# Reading a Binding Site: A Minibinder Against MerD

A lysine stands at one edge of this site, offering a positive charge to any binder that brings an acid. Much of the surface beyond it is different: a proline, a glutamine, a phenylalanine and a methionine, and then a short stretch of loop with an exposed aspartate and serine. A good binder has to satisfy both the charge and the greasier ground.

The target is the HTH-type transcriptional regulator MerD, from a Gammaproteobacteria bacterium. The binder is a 67-residue minibinder. All structures and binding outcomes below are computed estimates, not measurements.

Target sequence: MKAYTISRLARDAGVSVHIVRDYELRGLFRPCKCTTNGYRIYDKPCLQRLRFILAGKEAGLSLGELECLCKAMDDSDTEHFQRSVTRIRELLAQKIGLQRKFGRQLSALLPHVSRA

Starting binder sequence: PTKKQLFAMHRNMLLIMLAMGISRKDHLEVIETYKAKLAATPDSPEDADFSEEAALAVLEAIAKKAN

Modelled complex:
Amino acid sequence: MKAYTISRLARDAGVSVHIVRDYELRGLFRPCKCTTNGYRIYDKPCLQRLRFILAGKEAGLSLGELECLCKAMDDSDTEHFQRSVTRIRELLAQKIGLQRKFGRQLSALLPHVSRA
Amino acid sequence: PTKKQLFAMHRNMLLIMLAMGISRKDHLEVIETYKAKLAATPDSPEDADFSEEAALAVLEAIAKKAN
């Protein structure tokens, strides 16, 4: 089994150690074990989960929204997970709608600026 | 966590990885991690009807869909 330190996990995910600590404190993921000295050990599922969280954040989800999805991922109830995924898709559709609306407003601005 | 919870968590992770285009090699590494964690998980009354073989077959089927 391949083991990761927090520094290696952060490097492989492309983020700072600060980000990894913040996400762990928020409960988005946890190490696979802690040593008796308090060092945290991570594994491949931890890395893949962190990559998923980062992809969602980059797509415009808040950490609170991701917390709900992550909690549902840990539930053995498949229907709860499906409902959480559906809700997140709906939230993303709302965000996309707002982004498109603002984009149209900026496009309407361009002709006025060009004539100034 | 129960054996059922452990299975559900890893199944959900493998499905996410499949949707993200993650390689079969990485899927297989997650499955090996699952096997190790399952072996370390004590029996629970909630797991009385849990089949380790059926669960593993589900995870392996997901990995086979990966490239």

The lysine is Lys44 of the target. In the starting design, binder helix 2 reaches it through Asp26 and Glu29, while Val30 and Thr33 lie against target Pro45. Binder helix 1 covers the rest: Met13 and Met17 touch Gln48, Ile16 and Met20 touch Phe52, Asn12 hydrogen-bonds to the backbone of Met73, Met9 sits on Asp74, and Ala8 sits on Ser76. Each candidate below is compared with the working design, which is the best one so far.

## 1. Met9 to Leu, Asn12 to His

Both substitutions are on binder helix 1. Met9 rests against target Asp74. Asn12 uses its side chain to hydrogen-bond to the backbone of Met73 and also touches Phe81.

The pair is predicted to destabilize the complex strongly, and the working design stays as it is. The model finds no reliable placement for the candidate, so no new contacts can be read. One possible reason is size: His is bulkier than Asn and may not fit the same spot.

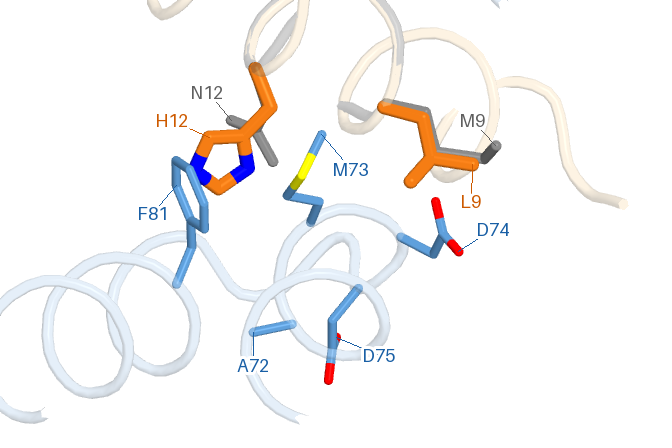
Close-up of binder Met9 to Leu and Asn12 to His, with the variant laid onto the earlier design's pose; old side chains are gray, new ones orange, and target residues, including Met73, Asp74 and Phe81, blue. Here and below, any dashes link polar atoms that lie close in one sampled model; only those that persist from model to model count as bonds in the text.

## 2. Met13 to Thr, Glu29 to Ser

Met13, on helix 1, lies over target Gln48 and Arg49. Glu29, on helix 2, forms a salt bridge with Lys44.

Predicted binding is essentially unchanged, so the working design is kept. Thr13 now touches Pro45 instead, Ser29 has only a slight contact with Lys44, and Met20 gains a contact with Arg51. The Glu29 salt bridge may be partly redundant, since Asp26 still pairs with the same lysine.

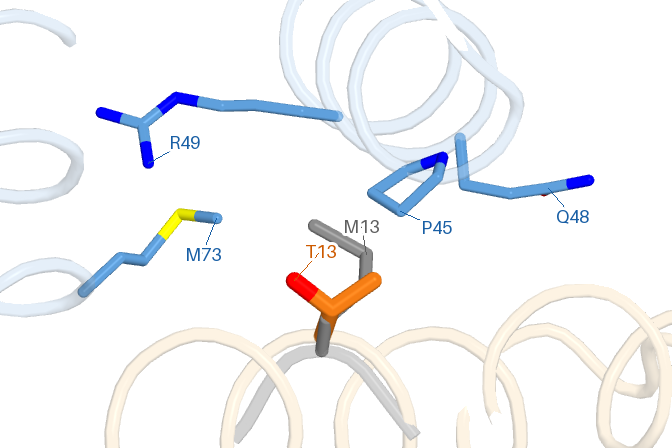
Close-up of binder Met13 to Thr, with target Pro45, Gln48, Arg49 and Met73.

## 3. Asn12 to Leu, Met20 to Arg

Asn12 returns, with its hydrogen bond to the Met73 backbone and its contact with Phe81. Met20, further along helix 1, sits against target Phe52.

This candidate is predicted to bind far worse and is set aside. Again there is no dependable pose to interpret. Leu cannot make a side-chain hydrogen bond, which probably matters at position 12, though the charge placed near Phe52 could be equally to blame.

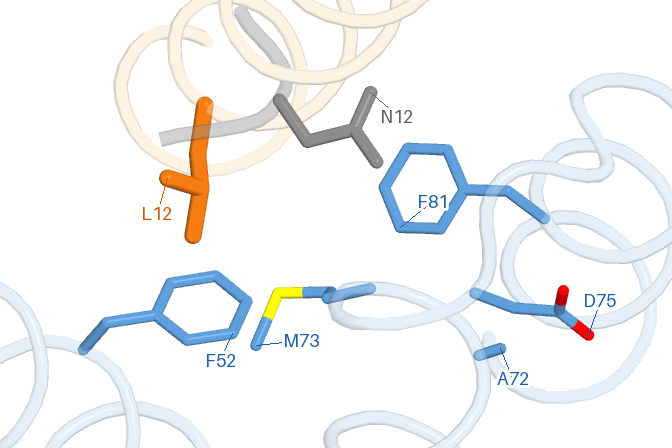
Close-up of binder Asn12 to Leu, with target Phe52, Ala72, Met73, Asp75 and Phe81.

## 4. Ala8 to Ser, Val30 to Ile

Ala8, on helix 1, touches target Ser76. Val30, on helix 2, touches Pro45.

The two substitutions are predicted to be tolerated, with no real change in binding, and the working design carries on unaltered. Ser8 adds a hydrogen bond to the backbone of Ser76, and Ile30 reaches Lys44 as well as Pro45. Meanwhile Asp26 and Glu29 lose some of their packing against Lys44, and Thr33 loses its contact with Asp43. The gains and losses may roughly cancel.

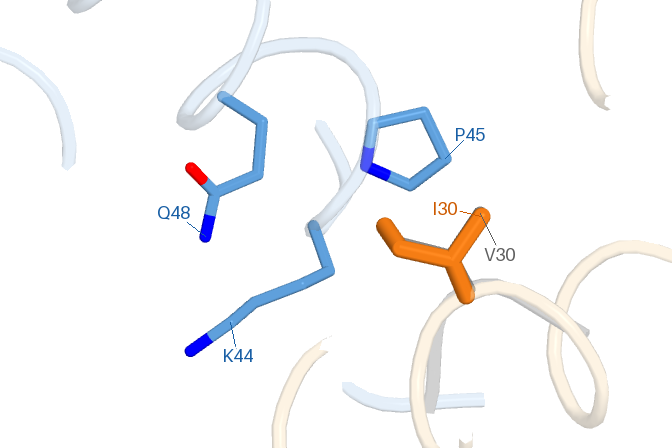
Close-up of binder Val30 to Ile, with target Lys44, Pro45 and Gln48.

## 5. Lys4 to Tyr, Met9 to Asn

Lys4, near the start of helix 1, makes only marginal contact with target Ser76. Met9 rests on Asp74.

Predicted binding is reduced, and the working design remains in place. Tyr4 finds no lasting contact with the target, and Asn9 only grazes Met73 and Asp74. Asn is shorter than Met, which may explain the weaker contact at position 9.

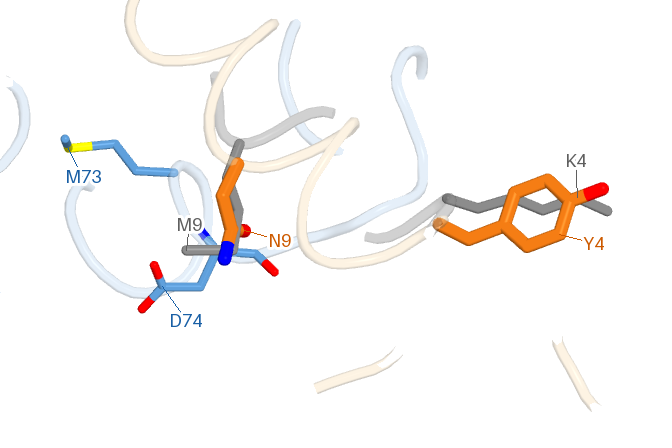
Close-up of binder Met9 to Asn and Lys4 to Tyr, with target Met73 and Asp74.

## 6. Gln5 to Asn, Asn12 to Leu, Ile16 to Asn, Ile22 to Trp

Gln5 has a slight contact with target Ser76, and Ile22, in the loop between the helices, a slight one with Gln48. Asn12 holds the Met73 backbone and touches Phe81, while Ile16 fills space against Phe52 and Met73.

Together the four are expected to hurt badly, and none is kept. The model gives no trustworthy arrangement. A polar Asn in place of Ile16 probably suits the hydrophobic Phe52 and Met73 poorly, but the four effects cannot be separated.

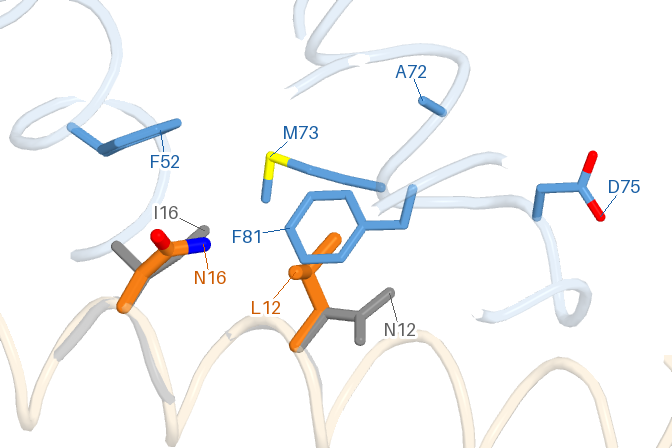
Close-up of binder Asn12 to Leu and Ile16 to Asn, with the variant laid onto the earlier design's pose and target Phe52, Ala72, Met73, Asp75 and Phe81 shown.

## 7. Ala8 to Thr, His10 to Tyr

Ala8 lies against target Ser76. His10, also on helix 1, has only a faint contact with Pro45.

The candidate is predicted to bind worse, so the working design stands. Its placement is too uncertain to describe new contacts. Both new side chains are larger than the old ones, and crowding is a plausible cause.

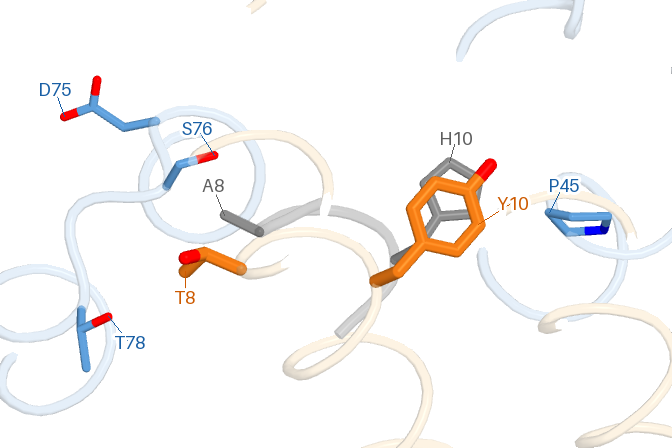
Close-up of binder Ala8 to Thr and His10 to Tyr, with target Pro45, Asp75, Ser76 and Thr78.

## 8. Met9 to His, Asn12 to Met

Met9 covers target Asp74, and Asn12 makes its hydrogen bond to the Met73 backbone beside Phe81.

This pair is predicted to be severely damaging and is not carried forward. No confident arrangement emerges. Met, like Leu, lacks the hydrogen-bonding side chain that Asn12 provides, which may contribute.

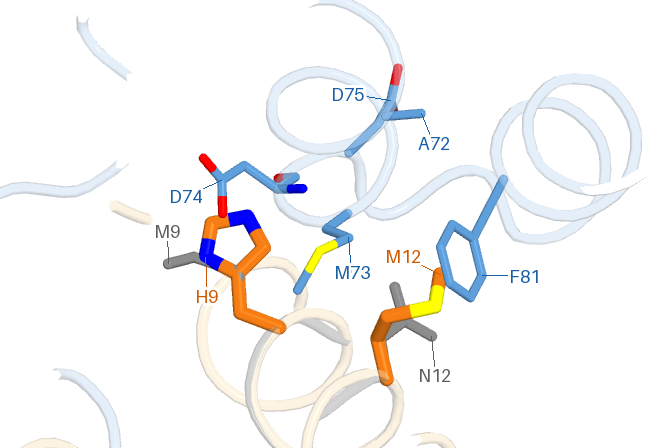
Close-up of binder Asn12 to Met and Met9 to His, with the variant laid onto the earlier design's pose and target Ala72, Met73, Asp74, Asp75 and Phe81 shown.

## 9. Asp26 to Asn, Lys37 to Phe

Both residues are on helix 2, and both form salt bridges: Asp26 with target Lys44, Lys37 with target Asp43.

The substitutions are predicted to destabilize the complex by a wide margin, leaving the working design unchanged. The model cannot place the candidate reliably. Both new side chains are uncharged, so neither salt bridge can form, and that is a likely part of the loss.

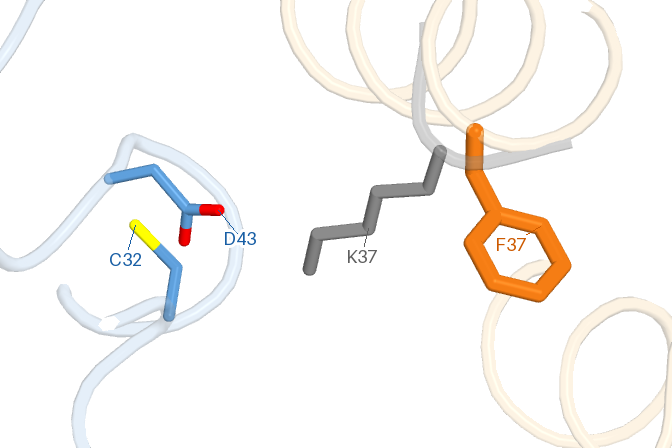
Close-up of binder Lys37 to Phe, with the variant laid onto the earlier design's pose and target Cys32 and Asp43 shown.

## 10. Met17 to Tyr, Thr33 to Ile

Met17, on helix 1, lies on target Gln48. Thr33, on helix 2, touches Asp43 and Pro45.

Predicted binding is improved, and both substitutions join the working design. Tyr17 keeps the contact with Gln48, and Ile33 keeps Pro45 while giving up Asp43. Nearby, Met13 moves from Gln48 and Arg49 to Pro45, Ile22 now touches Gln48, and Asp26 loses packing against Lys44 but keeps its salt bridge. Ile is more hydrophobic than Thr and probably suits Pro45 better, though the share due to Tyr17 is unknown.

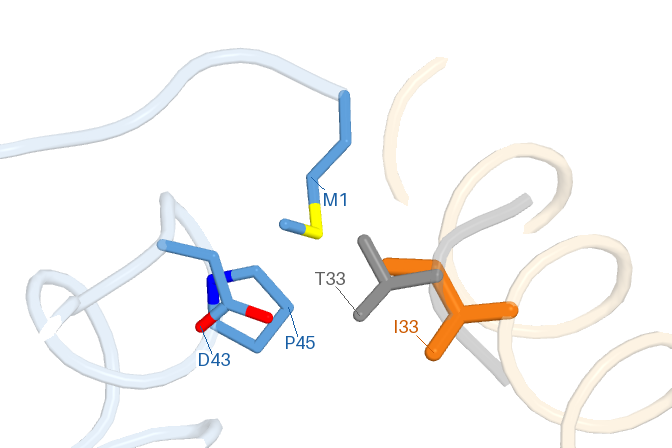
Close-up of binder Thr33 to Ile, with target Met1, Asp43 and Pro45.

## 11. Gln5 to Arg, Asp26 to Tyr

Gln5 barely meets target Ser76. Asp26 holds its salt bridge with Lys44.

The pair is predicted to bind far worse, and the working design is retained. The pose is again unreliable. Tyr carries no negative charge to pair with Lys44, so losing the salt bridge is a reasonable suspect.

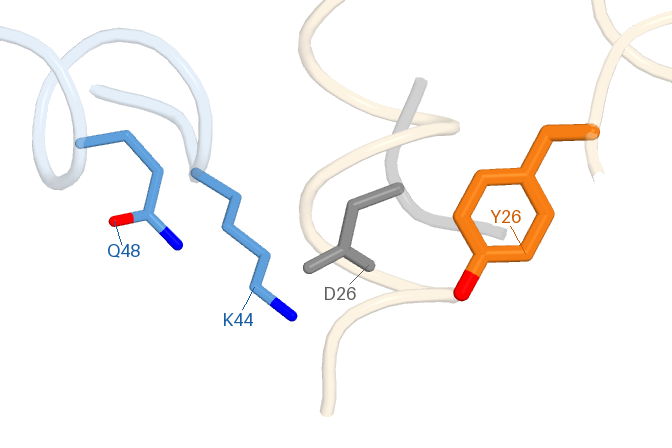
Close-up of binder Asp26 to Tyr, with the variant laid onto the earlier design's pose and target Lys44 and Gln48 shown.

## 12. Tyr17 to Ile, Ile22 to Leu

Tyr17 and the loop residue Ile22 both sit against target Gln48.

The outcome is a large predicted loss, and neither substitution is adopted. Yet the contacts look respectable: Ile17 still touches Gln48, Glu29 and Lys37 form salt bridges with Lys44 and Asp43, and Met13 trades Pro45 for Arg49. Only Leu22 loosens its hold on Gln48. These contacts do not account for so large a drop.

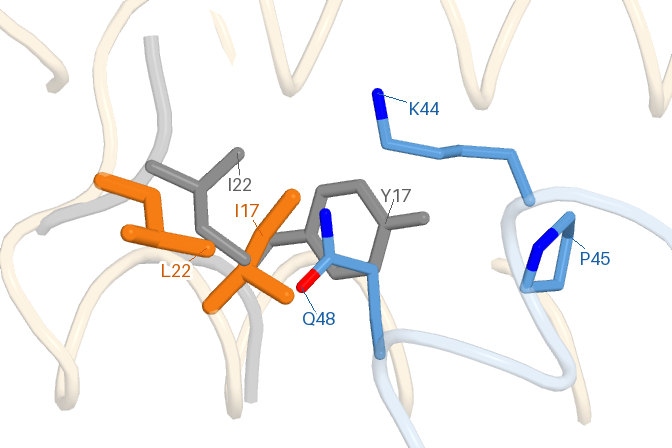
Close-up of binder Tyr17 to Ile and Ile22 to Leu, with target Lys44, Pro45 and Gln48.

## 13. Asn12 to Tyr, Asp26 to Gln

In the working design, Asn12 hydrogen-bonds to the backbones of target Met73 and Asp75 and touches Met73 and Phe81. Asp26 is paired with Lys44.

The candidate is expected to hurt binding, and it is dropped. The binder settles in a different pose, where Tyr12 lies against Val85 and Gln26 hydrogen-bonds to the backbones of Met73 and Asp74. Tyr is much larger than Asn and may not fit the original spot, but the uncharged Gln26 could also drive the shift.

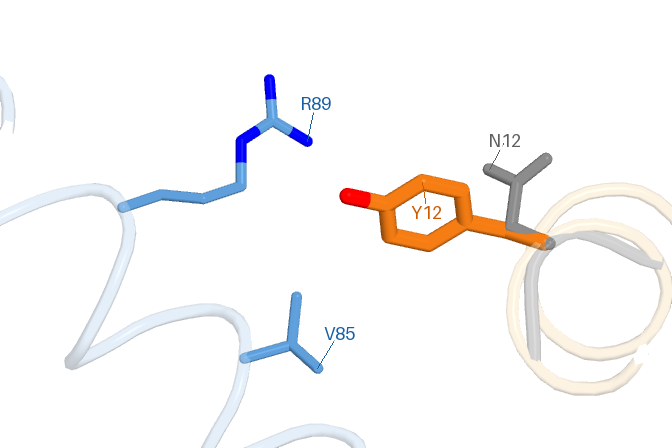
Close-up of binder Asn12 to Tyr, with the old binder laid onto the new pose and target Val85 and Arg89 shown.

## 14. Arg11 to Glu, Tyr17 to Arg, Met20 to Lys, Glu29 to Arg

Arg11 hydrogen-bonds to target Thr78. Tyr17 covers Gln48, Met20 touches Arg51 and Phe52, and Glu29 lies close to Lys44 with little contact.

The set is predicted to be heavily damaging, and the working design holds. No firm pose is available. Lys20 and Arg29 bring positive charges towards Arg51 and Lys44, so repulsion is likely, although four changes at once hide their separate costs.

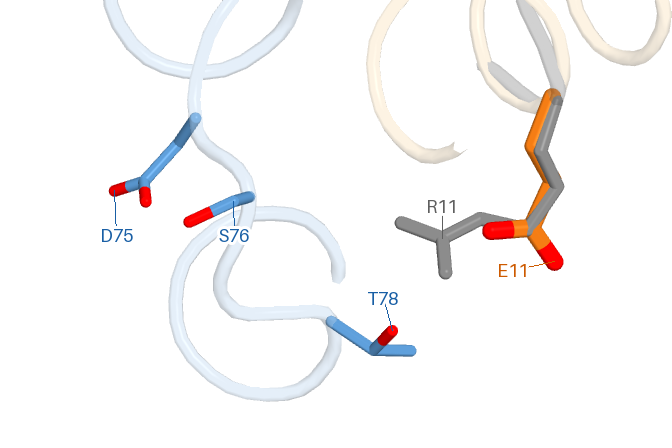
Close-up of binder Arg11 to Glu, with the variant laid onto the earlier design's pose and target Asp75, Ser76 and Thr78 shown.

## 15. Met9 to Arg, Ile16 to Ala, Ile22 to Phe, Val30 to Tyr

Met9 rests on target Asp74, Ile16 on Phe52 and Met73, and Ile22 on Gln48. Val30 makes only slight contact with Pro45.

Together these are predicted to stabilize the complex greatly, and all four enter the working design. Arg9 adds a hydrogen bond to the backbone of Asp74, Phe22 stays on Gln48, and Tyr30 makes fuller contact with Pro45. Ala16 keeps Phe52 but gives up Met73, which Met13 now touches along with Arg49, while Met20 gains Ala55. Arg's positive charge probably suits the acidic Asp74, but no single substitution can claim the gain.

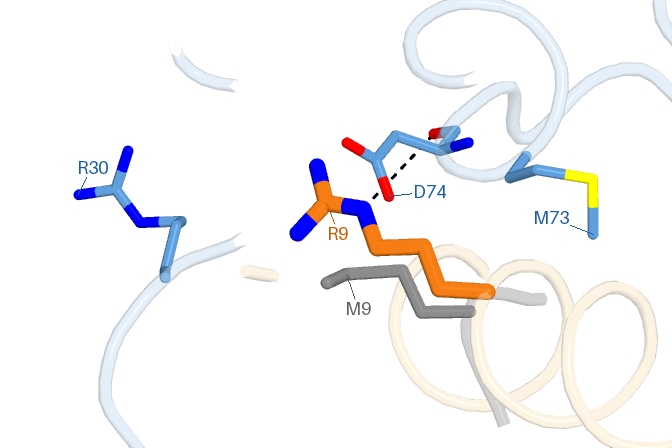
Close-up of binder Met9 to Arg, with target Arg30, Met73 and Asp74.

## 16. Ala8 to Ser, Arg9 to Ser, Tyr17 to Met, Ile33 to Val

Ala8 touches target Ser76, and Arg9 both touches Asp74 and hydrogen-bonds to its backbone. Tyr17 lies on Gln48 and Ile33 on Pro45.

This candidate is predicted to bind far worse, so the working design is unchanged. All four new residues still touch the same partners, and Glu29 even regains a salt bridge with Lys44. What disappears is the Arg9 hydrogen bond and the one from Asn12 to the Asp75 backbone. Ser is shorter than Arg and uncharged, a likely but unproven part of the loss.

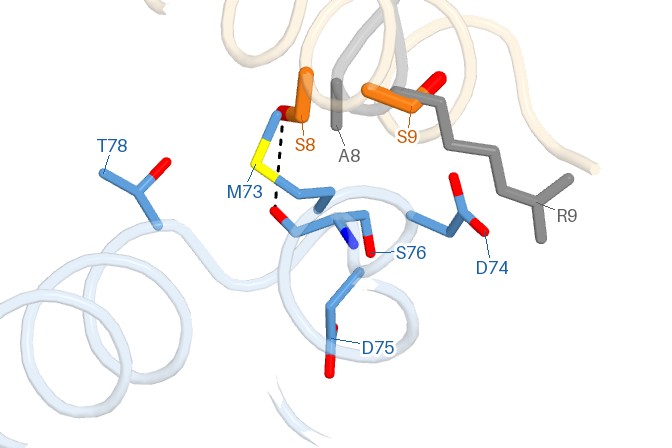
Close-up of binder Ala8 to Ser and Arg9 to Ser, with target Met73, Asp74, Asp75, Ser76 and Thr78.

## The final design

The best design overall is the one reached with Arg9, Ala16, Phe22 and Tyr30, built on the earlier Tyr17 and Ile33. It is predicted to bind far better than the starting design, with a confidently modelled interface.

Final binder sequence: PTKKQLFARHRNMLLAYLAMGFSRKDHLEYIEIYKAKLAATPDSPEDADFSEEAALAVLEAIAKKAN

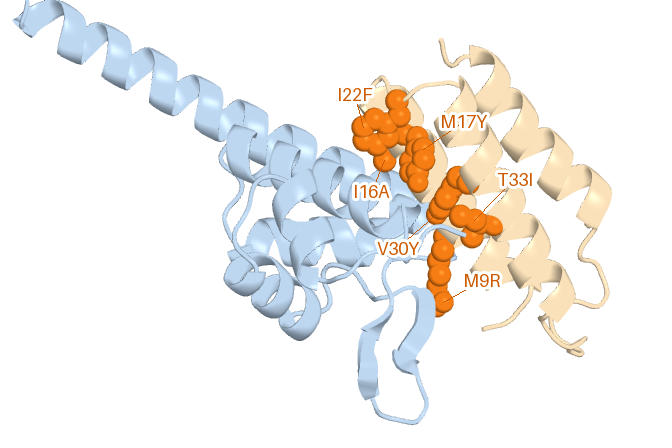
The whole final complex, with the target in pale blue, the binder in pale orange, and side chains that differ from the start as orange spheres.

## What this target wants from a binder

The predictions favor keeping Asn12. Every replacement tried there, whether His, Leu, Met or Tyr, comes out worse, always with other changes alongside. A compact side chain that can hydrogen-bond to the backbone of target Met73 seems to be what the position needs.

They also favor an acid at position 26 to pair with Lys44; Asn, Tyr and Gln all appear in losing candidates. Glu29 looks less critical, since Ser is tolerated there, but a positive charge facing Lys44 is best avoided.

At position 9, a long, positively charged Arg beside Asp74 belongs to the best design, while Leu, Asn, His and Ser all appear in weaker ones. Position 8 is best kept small: Ala works, Ser gives mixed results, and Thr appears in a loser.

Around Pro45 and Gln48, the predictions favor hydrophobic or aromatic side chains: Tyr17, Phe22, Tyr30 and Ile33. Near Phe52, they favor Met20 over Arg or Lys, and Ala16 is accepted where Asn16 appears in a failure. Because most of these substitutions arrived in groups, treat each preference as a well-motivated hypothesis to test one position at a time.